Designing a minibinder against shikimate kinase

How can a small helical protein cover a surface that mixes oily and charged side chains? On shikimate kinase from Nitrosospira multiformis, the site combines valine, alanine and methionine with histidine, arginine and glutamate, and any polar group buried there gives up its bonds to water.

Target sequence: MISTDAVAPAVDVKGEAGDRAATGNIFLVGMMGAGKTTVGRLLSHFLEKTFYDSDREIQKRTGVSIPTIFEIEGEEGFRRRETEILSELMNARNIILATGGGAVLSGVNRAMLKHGGTVIYLRASIDDLWRRTRHDKNRPLLQTSDPRARLAELFVQRDPLYRETAHIVVESGKRSPRHLAQSLAQQLTISSRTG

Starting binder: SEIERKVKELEAAFDRAMELAETKPVDPEFIEDIKRILEKAEKLYNSPSATEQQRTILRAGVKFLKKKIREIEAQ

Predicted complex (target, then binder):
């Protein structure tokens, strides 16, 4: 039995090409631990696009780690830098961007993502997300007395925002990141040739 | 706060403006509506009471909408 990752909805190729499709940009949204960076890097290889990771760009520009930014500037400072990076990248073309898990909290970020490229929500179960993040000390939002409960709380808060922003929703965690990336690349290539 | 409310209203306005601009032929009156949204956003951006986060939100939205207007007007 072959199980493929669900892709719903497909990239819309019936309508006009639209400004977002013409950019060639793909944005990955989803919770921490959903595999955005791994899948995004593989997808960038298959589609020959330039890969960016929002958190990495923030660290590169500030010279310090994400936890240090939270310590010094708080979450508000991090979110401001996150919006600034997204705004700069909206001028790029032919990129794949792995966004931070909280990027969708800002309405302007959702508008930029939704209208600047094709947004893919990598959805995973809370159990899978916890398994992948439980030992990671570089995630300030999970540094609490009950990290699993906090993760579940964030998921409930953010899942509707990811769905609202996404053009494509896929389940991660059922297949290897490589198989998921290959499936997405095939879908996106077919949609691009017919668009 | 009042400025916080206005910023949230403008974020929603940015999203709706972009959605409408992506549909069939853009009505010239719609372009003027977008320009009015941009004017309100720039006024709030320059307000002495705006926070850095609010200025960041407004700057990002304004920059994004201006790009869209340029693309429409070049067609």
């Amino acid at each position: 039995m072959i199980s493929t990752d669900a892709v719903a909805p497909a990239v819309d190729v019936k309508g006009e090409a639209g400004d977002r499709a013409a950019t060639g940009n793909i944005f990955l949204v989803g919770m921490m631990g959903a595999g955005k960076t791994t899948v995004g890097r593989l997808l960038s290889h298959f589609l020959e696009k330039t890969f960016y990771d929002s958190d990495r760009e923030i660290q590169k520009r500030t010279g310090v780690s994400i936890p240090t930014i939270f310590e010094i500037e708080g979450e508000e400072g991090f979110r401001r830098r996150e919006t600034e990076i997204l705004s700069e990248l909206m001028n790029a073309r032919n990129i794949i961007l792995a966004t931070g898990g909280g990027a969708v909290l800002s309405g302007v970020n959702r508008a930029m993502l939704k209208h600047g490229g094709t947004v893919i929500y990598l959805r995973a179960s809370i159990d899978d997300l916890w398994r992948r993040t439980r030992h990671d000390k570089n995630r300030p939002l999970l540094q609490t007395s009950d990290p699993r409960a906090r993760l579940a709380e964030l998921f409930v808060q953010r899942d509707p925002l990811y769905r609202e922003t996404a053009h494509i929703v896929v389940e991660s965690g059922k297949r290897s990141p490589r198989h998921l990336a290959q499936s997405l690349a095939q879908q996106l290539t077919i949609s691009s040739r017919t668009g | 706060s009042e400025i916080e409310r206005k910023v949230k209203e403008l974020e929603a306005a940015f999203d709706r403006a972009m959605e409408l601009a992506e549909t069939k032929p853009v009505d010239p009156e719609f372009i003027e509506d977008i320009k009015r949204i941009l004017e309100k956003a720039e006024k709030l951006y320059n307000s002495p009471s705006a926070t850095e986060q609010q200025r960041t939100i407004l700057r990002a939205g304004v920059k994004f909408l201006k790009k869209k207007i340029r693309e429409i007007e070049a067609q």

The binder meets the site with its first and third helices. All structures here are predicted, and effects on binding are computed from them rather than measured. Each candidate carries mutations in the binder and is compared with the reference, the best design so far.

1. Problem: What follows from Asp15 to Tyr, Gln53 to Arg, Ile57 to Ser and Phe64 to Thr? Solution: The candidate scores far below the reference and cannot be placed reliably. In the reference, Asp15 forms a salt bridge with target Lys114, Gln53 meets target Glu76 and Arg80, Ile57 covers target Val108, and Phe64 lies against target Met90, Met112, His115 and Gly116. Losing nonpolar bulk plausibly hurts, but no single mutation can be blamed.

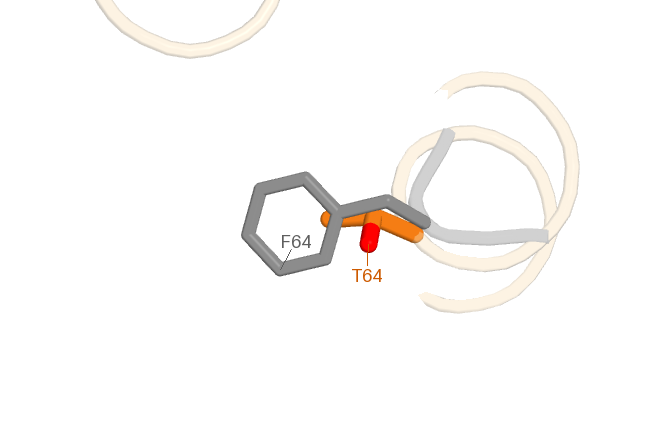
Phe64 to Thr, with the old binder laid onto the new pose, the old side chain gray and the new one orange; target residues, blue elsewhere, are too distant to draw. The close-ups each come from a single predicted structure, whose polar contacts are dashed; the description keeps to bonds found in a majority of the models.

2. Problem: How do Lys24 to Arg, Arg59 to Asn, Lys63 to Thr and Phe64 to Trp fare? Solution: They are strongly disfavored by the calculation, which finds no trustworthy arrangement. Replacing Arg59 removes the charge that pairs with target Glu84, and tryptophan may be too large for the place Phe64 occupies. Neither original lysine contributes much contact.

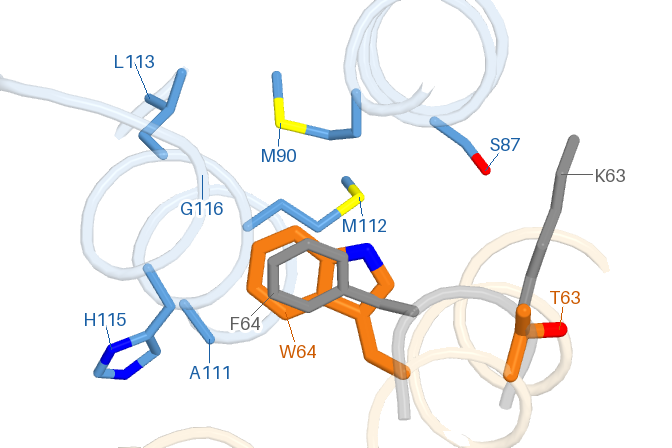
Phe64 to Trp and Lys63 to Thr, with target Ser87, Met90, Met112 and His115.

3. Problem: What about Gln53 to Lys with Ile57 to Val, both in the third helix? Solution: This pair scores far below the reference, with no dependable pose. Lysine may be repelled by target Arg80, whose backbone accepts a hydrogen bond from Gln53 or donates one to it, while valine offers target Val108 less surface.

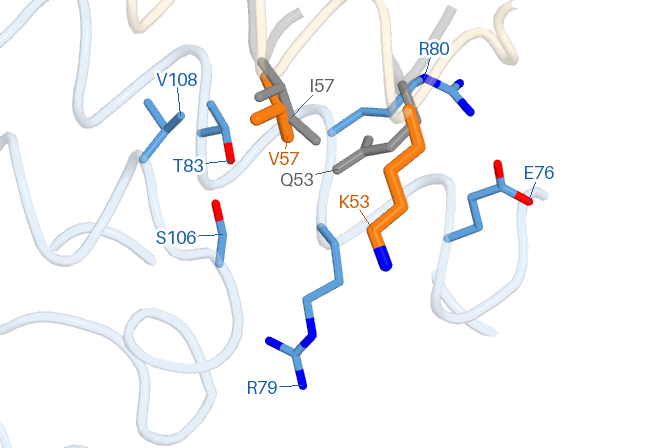
Gln53 to Lys and Ile57 to Val, with target Glu76, Arg80 and Val108.

4. Problem: Does Glu19 to Thr, in the first helix, make a difference? Solution: It is favored by the calculation and enters the reference. Both side chains only graze target His115. The binder settles into a different pose, but the contacts do not explain the gain.

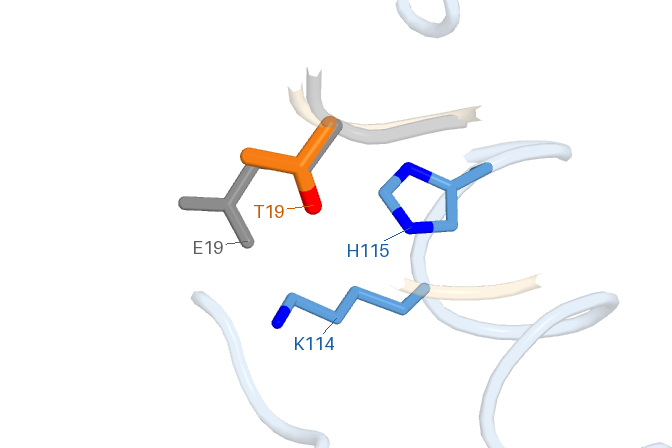
Glu19 to Thr near target Lys114 and His115, with the old binder laid onto the new pose.

5. Problem: What comes of Glu22 to Asp and Arg59 to Lys, which both preserve charge? Solution: The candidate scores about level with the reference and is not kept. Asp22 retains the hydrogen bond to target His115 but sits near the like charge of target Asp19. Arg59 now hardly reaches target Glu84, so lysine's lack of a steady partner probably costs little.

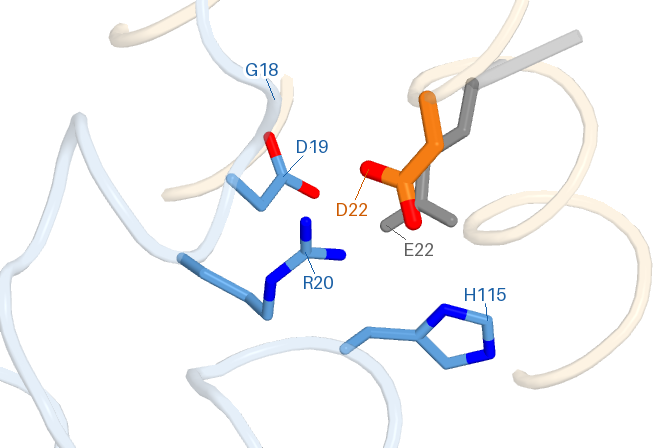
Glu22 to Asp, with target Asp19, Arg20 and His115.

6. Problem: How does Gln53 to Thr fare alone? Solution: The calculation shows no real preference, and the reference stands. Glutamine rests against target Glu76 and Arg80, and threonine adds hydrogen bonds to both as the pose moves. These bonds may only repay the cost of taking polar groups out of water.

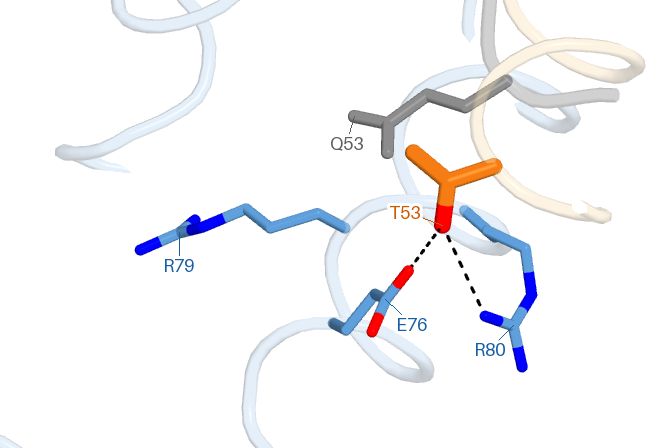
Gln53 to Thr, with target Glu76, Arg79 and Arg80.

7. Problem: What is the effect of Ile57 to Ala? Solution: It is probably disfavored and is left behind. Alanine still touches target Val108, but the binder shifts and its Glu11 loses a hydrogen bond to the backbone of target Gly107. New contacts, including binder Phe14 against target Ala111, apparently fail to make up for this and the smaller side chain.

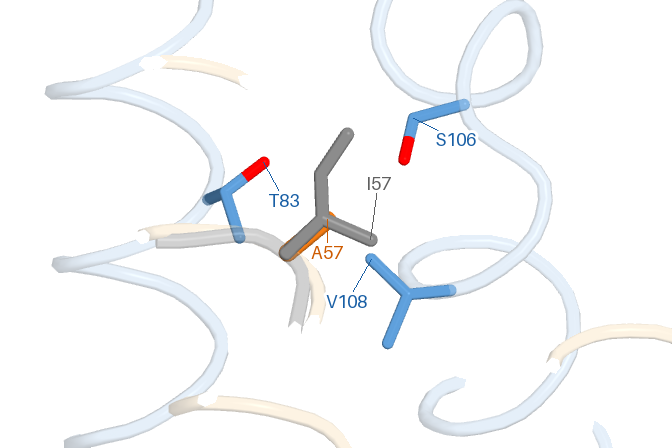
Ile57 to Ala, with target Thr83, Ser106 and Val108.

8. Problem: What happens with Glu11 to Phe and Glu71 to Ile? Solution: The result falls far below the reference. Glu11 hydrogen-bonds to target Ser106 and the backbone of target Gly107 and Val108, whereas phenylalanine merely leans on that valine. Ile71 reaches target Ala17 and Gly18, where glutamate has no steady partner. A carboxylate suits exposed backbone amides, so the lost bonds are a likely cost, though neither mutation is tested alone.

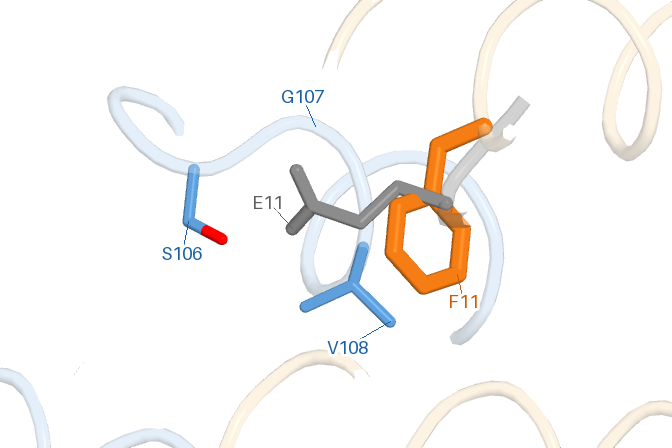
Glu11 to Phe, with target Ser106, Gly107 and Val108.

9. Problem: How does the third helix respond to Glu52 to Pro? Solution: The candidate roughly ties with the reference, which stays. Proline lies against target Arg80 as glutamate does, although the pose moves. The position is near the start of the helix, where proline is generally easiest to accommodate.

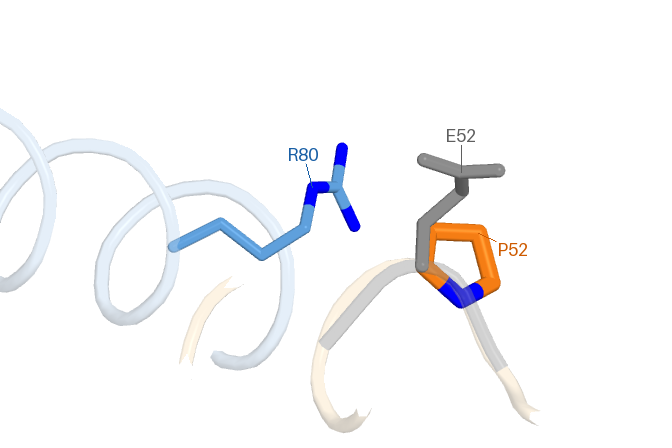
Glu52 to Pro beside target Arg80, with the old binder laid onto the new pose.

10. Problem: Where do Met18 to Leu, Glu22 to Ser, Arg59 to Lys and Lys63 to Tyr lead? Solution: The candidate probably scores below the reference. Leu18 keeps contact with target His115 and Tyr63 gains a hydrogen bond to target Asn91, but position 22 trades its bond to that histidine for backbone bonds with target Glu16 and Ala17. The shifted binder also touches more of the target's N-terminal stretch, which may not compensate for binder Gln53 leaving target Arg80.

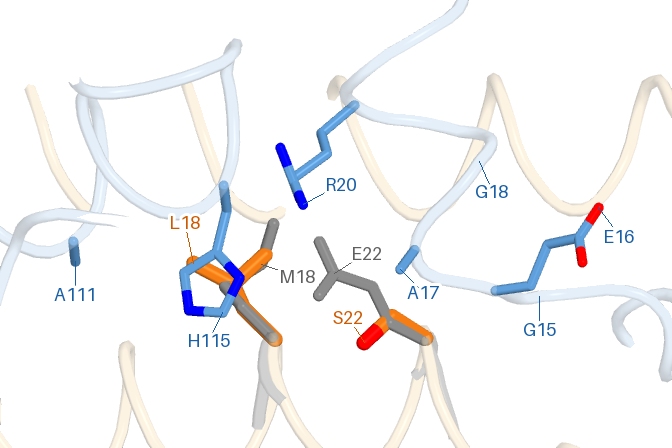
Glu22 to Ser and Met18 to Leu, with target Glu16, Ala17, Ala111 and His115.

11. Problem: What do Phe64 to Ser, Arg70 to Tyr, Glu73 to Leu and Ala74 to Ile do together? Solution: The calculation heavily disfavors them and yields no convincing complex. Of the original residues, only Phe64 is substantially engaged. Serine cannot cover target Met90 and Met112 as a ring does, making it the leading suspect, though the added nonpolar residues could also disturb docking.

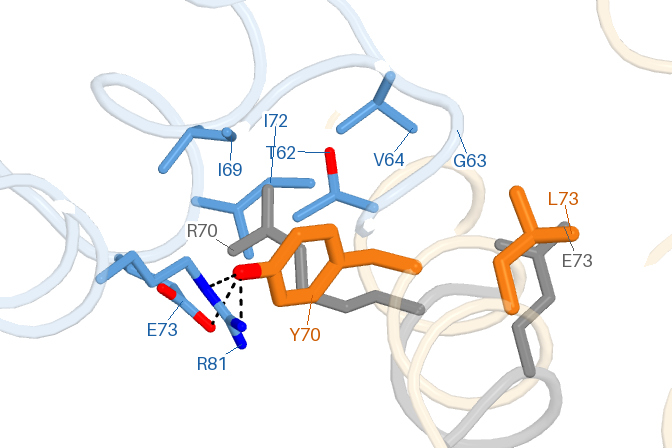
Arg70 to Tyr and Glu73 to Leu near target Val64, Ile69 and Ile72, with the old binder laid onto the new pose.

12. Problem: How do Asp15 to Ile, Glu22 to Asp, Gly61 to Met and Lys63 to Asn compare? Solution: They score slightly above the reference, and all are carried forward. Ile15 gives up polar bonds to target Lys114 and His115 to rest on target Gly107, while Asp22 keeps its bond to the histidine. Met61 covers target Val108, and Asn63 hydrogen-bonds to target Ser87 and Asn91, where their predecessors scarcely reach. In the shifted pose, binder Phe14 meets target Val108 and Ala111, and binder Glu11 loses its bonds to the target backbone. Added nonpolar contact may help offset the polar losses.

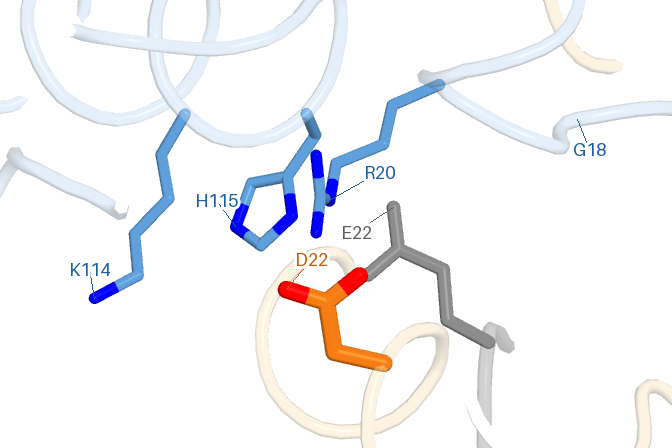
Glu22 to Asp, with target Arg20, Lys114 and His115.

13. Problem: What results from Asp22 to His, Asn63 to Arg and Gln75 to Ser? Solution: This candidate is strongly disfavored. His22 touches target Lys114 instead of bonding to target His115. Arg63 keeps a hydrogen bond to target Ser87 and gains a salt bridge with target Glu84, but loses the bonds to that serine's backbone and to target Asn91. Position 75 remains unengaged. The compact amide may fit better at 63, though the contacts hardly explain so large a drop.

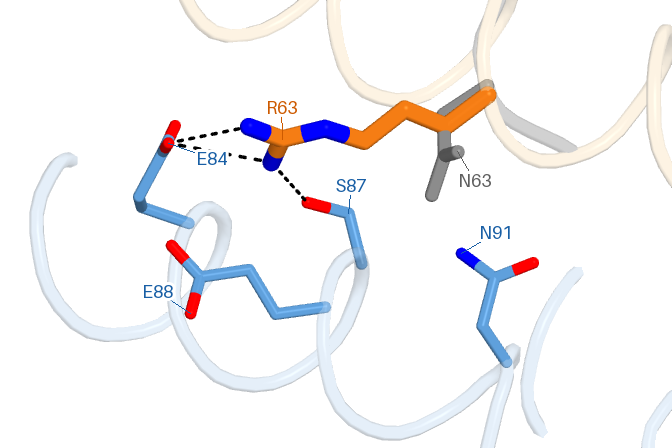
Asn63 to Arg, with target Glu84, Ser87 and Asn91.

14. Problem: What if Glu52 to Pro and Gln53 to Thr come together? Solution: The pair is slightly favored and joins the reference. Pro52 gives up a salt bridge with target Arg80 but stays against it. Where Gln53 only touches target Glu76, Thr53 hydrogen-bonds to both target residues. Each mutation alone is neutral on an earlier reference, so the gain may depend on their pairing or on the intervening changes.

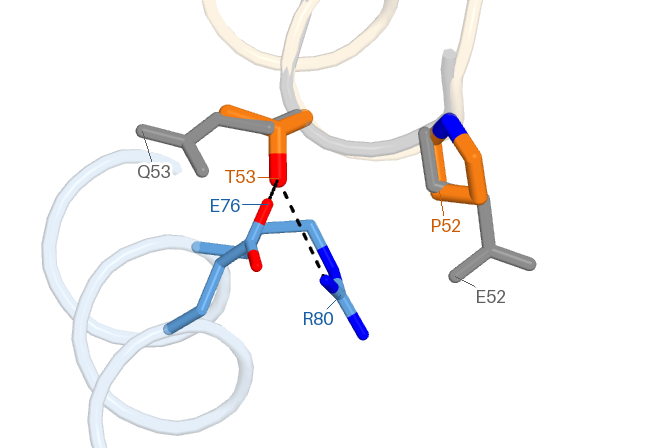
Gln53 to Thr and Glu52 to Pro, with target Glu76 and Arg80.

15. Problem: How does the calculation treat Thr53 to Asn with Ala60 to His? Solution: It puts them far below the reference, with the binder's placement uncertain. Ala60 sits against target Met112, where a histidine ring may not fit. Asparagine may also fail to reproduce threonine's bonds to target Glu76 and Arg80.

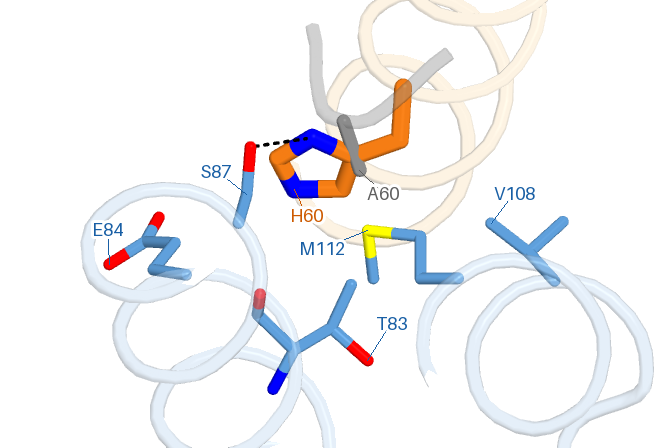
Ala60 to His, with target Thr83, Ser87, Val108 and Met112.

16. Problem: What is the outcome of Arg55 to Lys, Phe64 to Tyr and Lys68 to Val? Solution: Scoring slightly above the reference, this candidate replaces it. Tyr64 keeps the ring against target Met90, Met112 and His115 while adding hydrogen bonds to that histidine and the backbone of target Gly116. Binder Phe14 and Met18 gain nonpolar contacts, though binder Asp22 leaves the histidine. Positions 55 and 68 make little or no contact, so tyrosine is a plausible but unproven source of the gain.

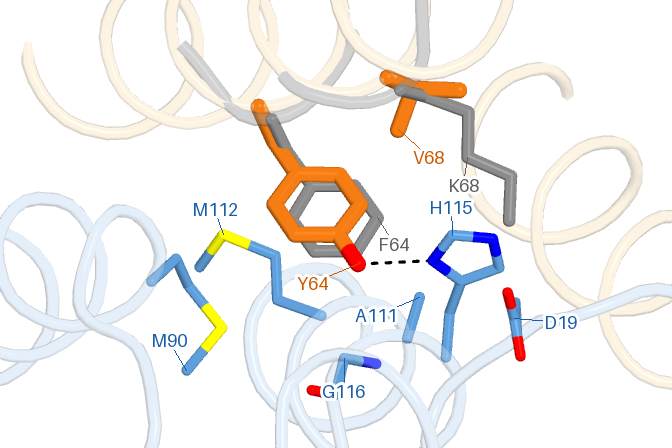
Phe64 to Tyr and Lys68 to Val, with target Met90, Met112, His115 and Gly116.

17. Problem: What does the charge reversal Asp22 to Lys do? Solution: It scores about even with the reference and is not adopted. Asp22 now forms a salt bridge with target Arg20, whereas lysine lies along target Arg20 and Lys114, close to the latter's positive charge. The bridge appears dispensable, perhaps because the backbone of binder Ala21 gains a hydrogen bond to the same arginine.

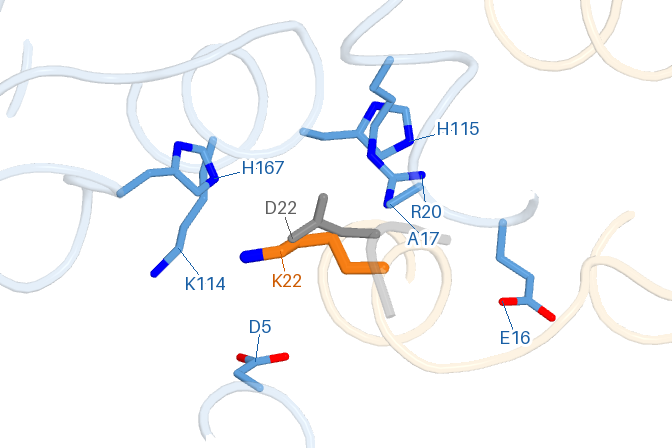
Asp22 to Lys, with target Glu16, Arg20, Lys114 and His115.

The best design is candidate 16, which scores far above the start and has a confidently predicted interface: SEIERKVKELEAAFIRAMTLADTKPVDPEFIEDIKRILEKAEKLYNSPSATPTQKTILRAMVNYLKKVIREIEAQ

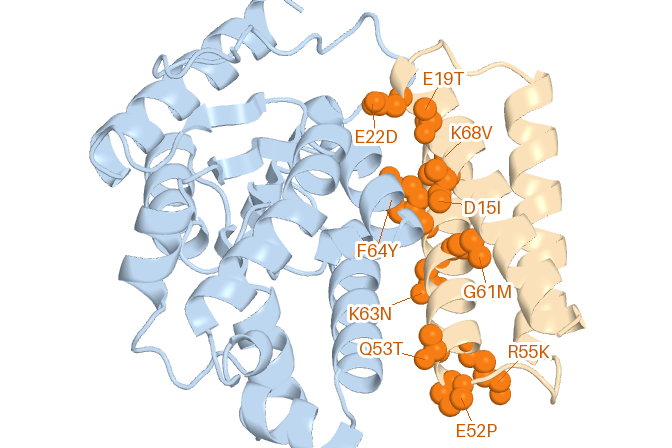
The final complex, with the target pale blue, the binder pale orange and side chains that differ from the start as orange spheres.

What does this target want from a binder? The predictions favor a nonpolar center, with binder Phe14, Met18, Ala60 and Met61 covering target Val108, Ala111 and Met112, and binder Ile15 on target Gly107. At binder position 64 they favor phenylalanine or tyrosine, the latter also bonding to target His115 and Gly116. At the polar edge, they favor binder Pro52 and Thr53 against target Arg80, with the threonine also bonding to target Glu76. Binder Thr19 is favored for reasons the contacts leave open, and position 22 tolerates either charge.

The predictions argue against a small residue or tryptophan at binder position 64, a positive charge at 53, bulk at 60, phenylalanine at 11 and probably any shortening of Ile57. Most of these cautions come from combined mutations, so they mark likely risks rather than isolated causes.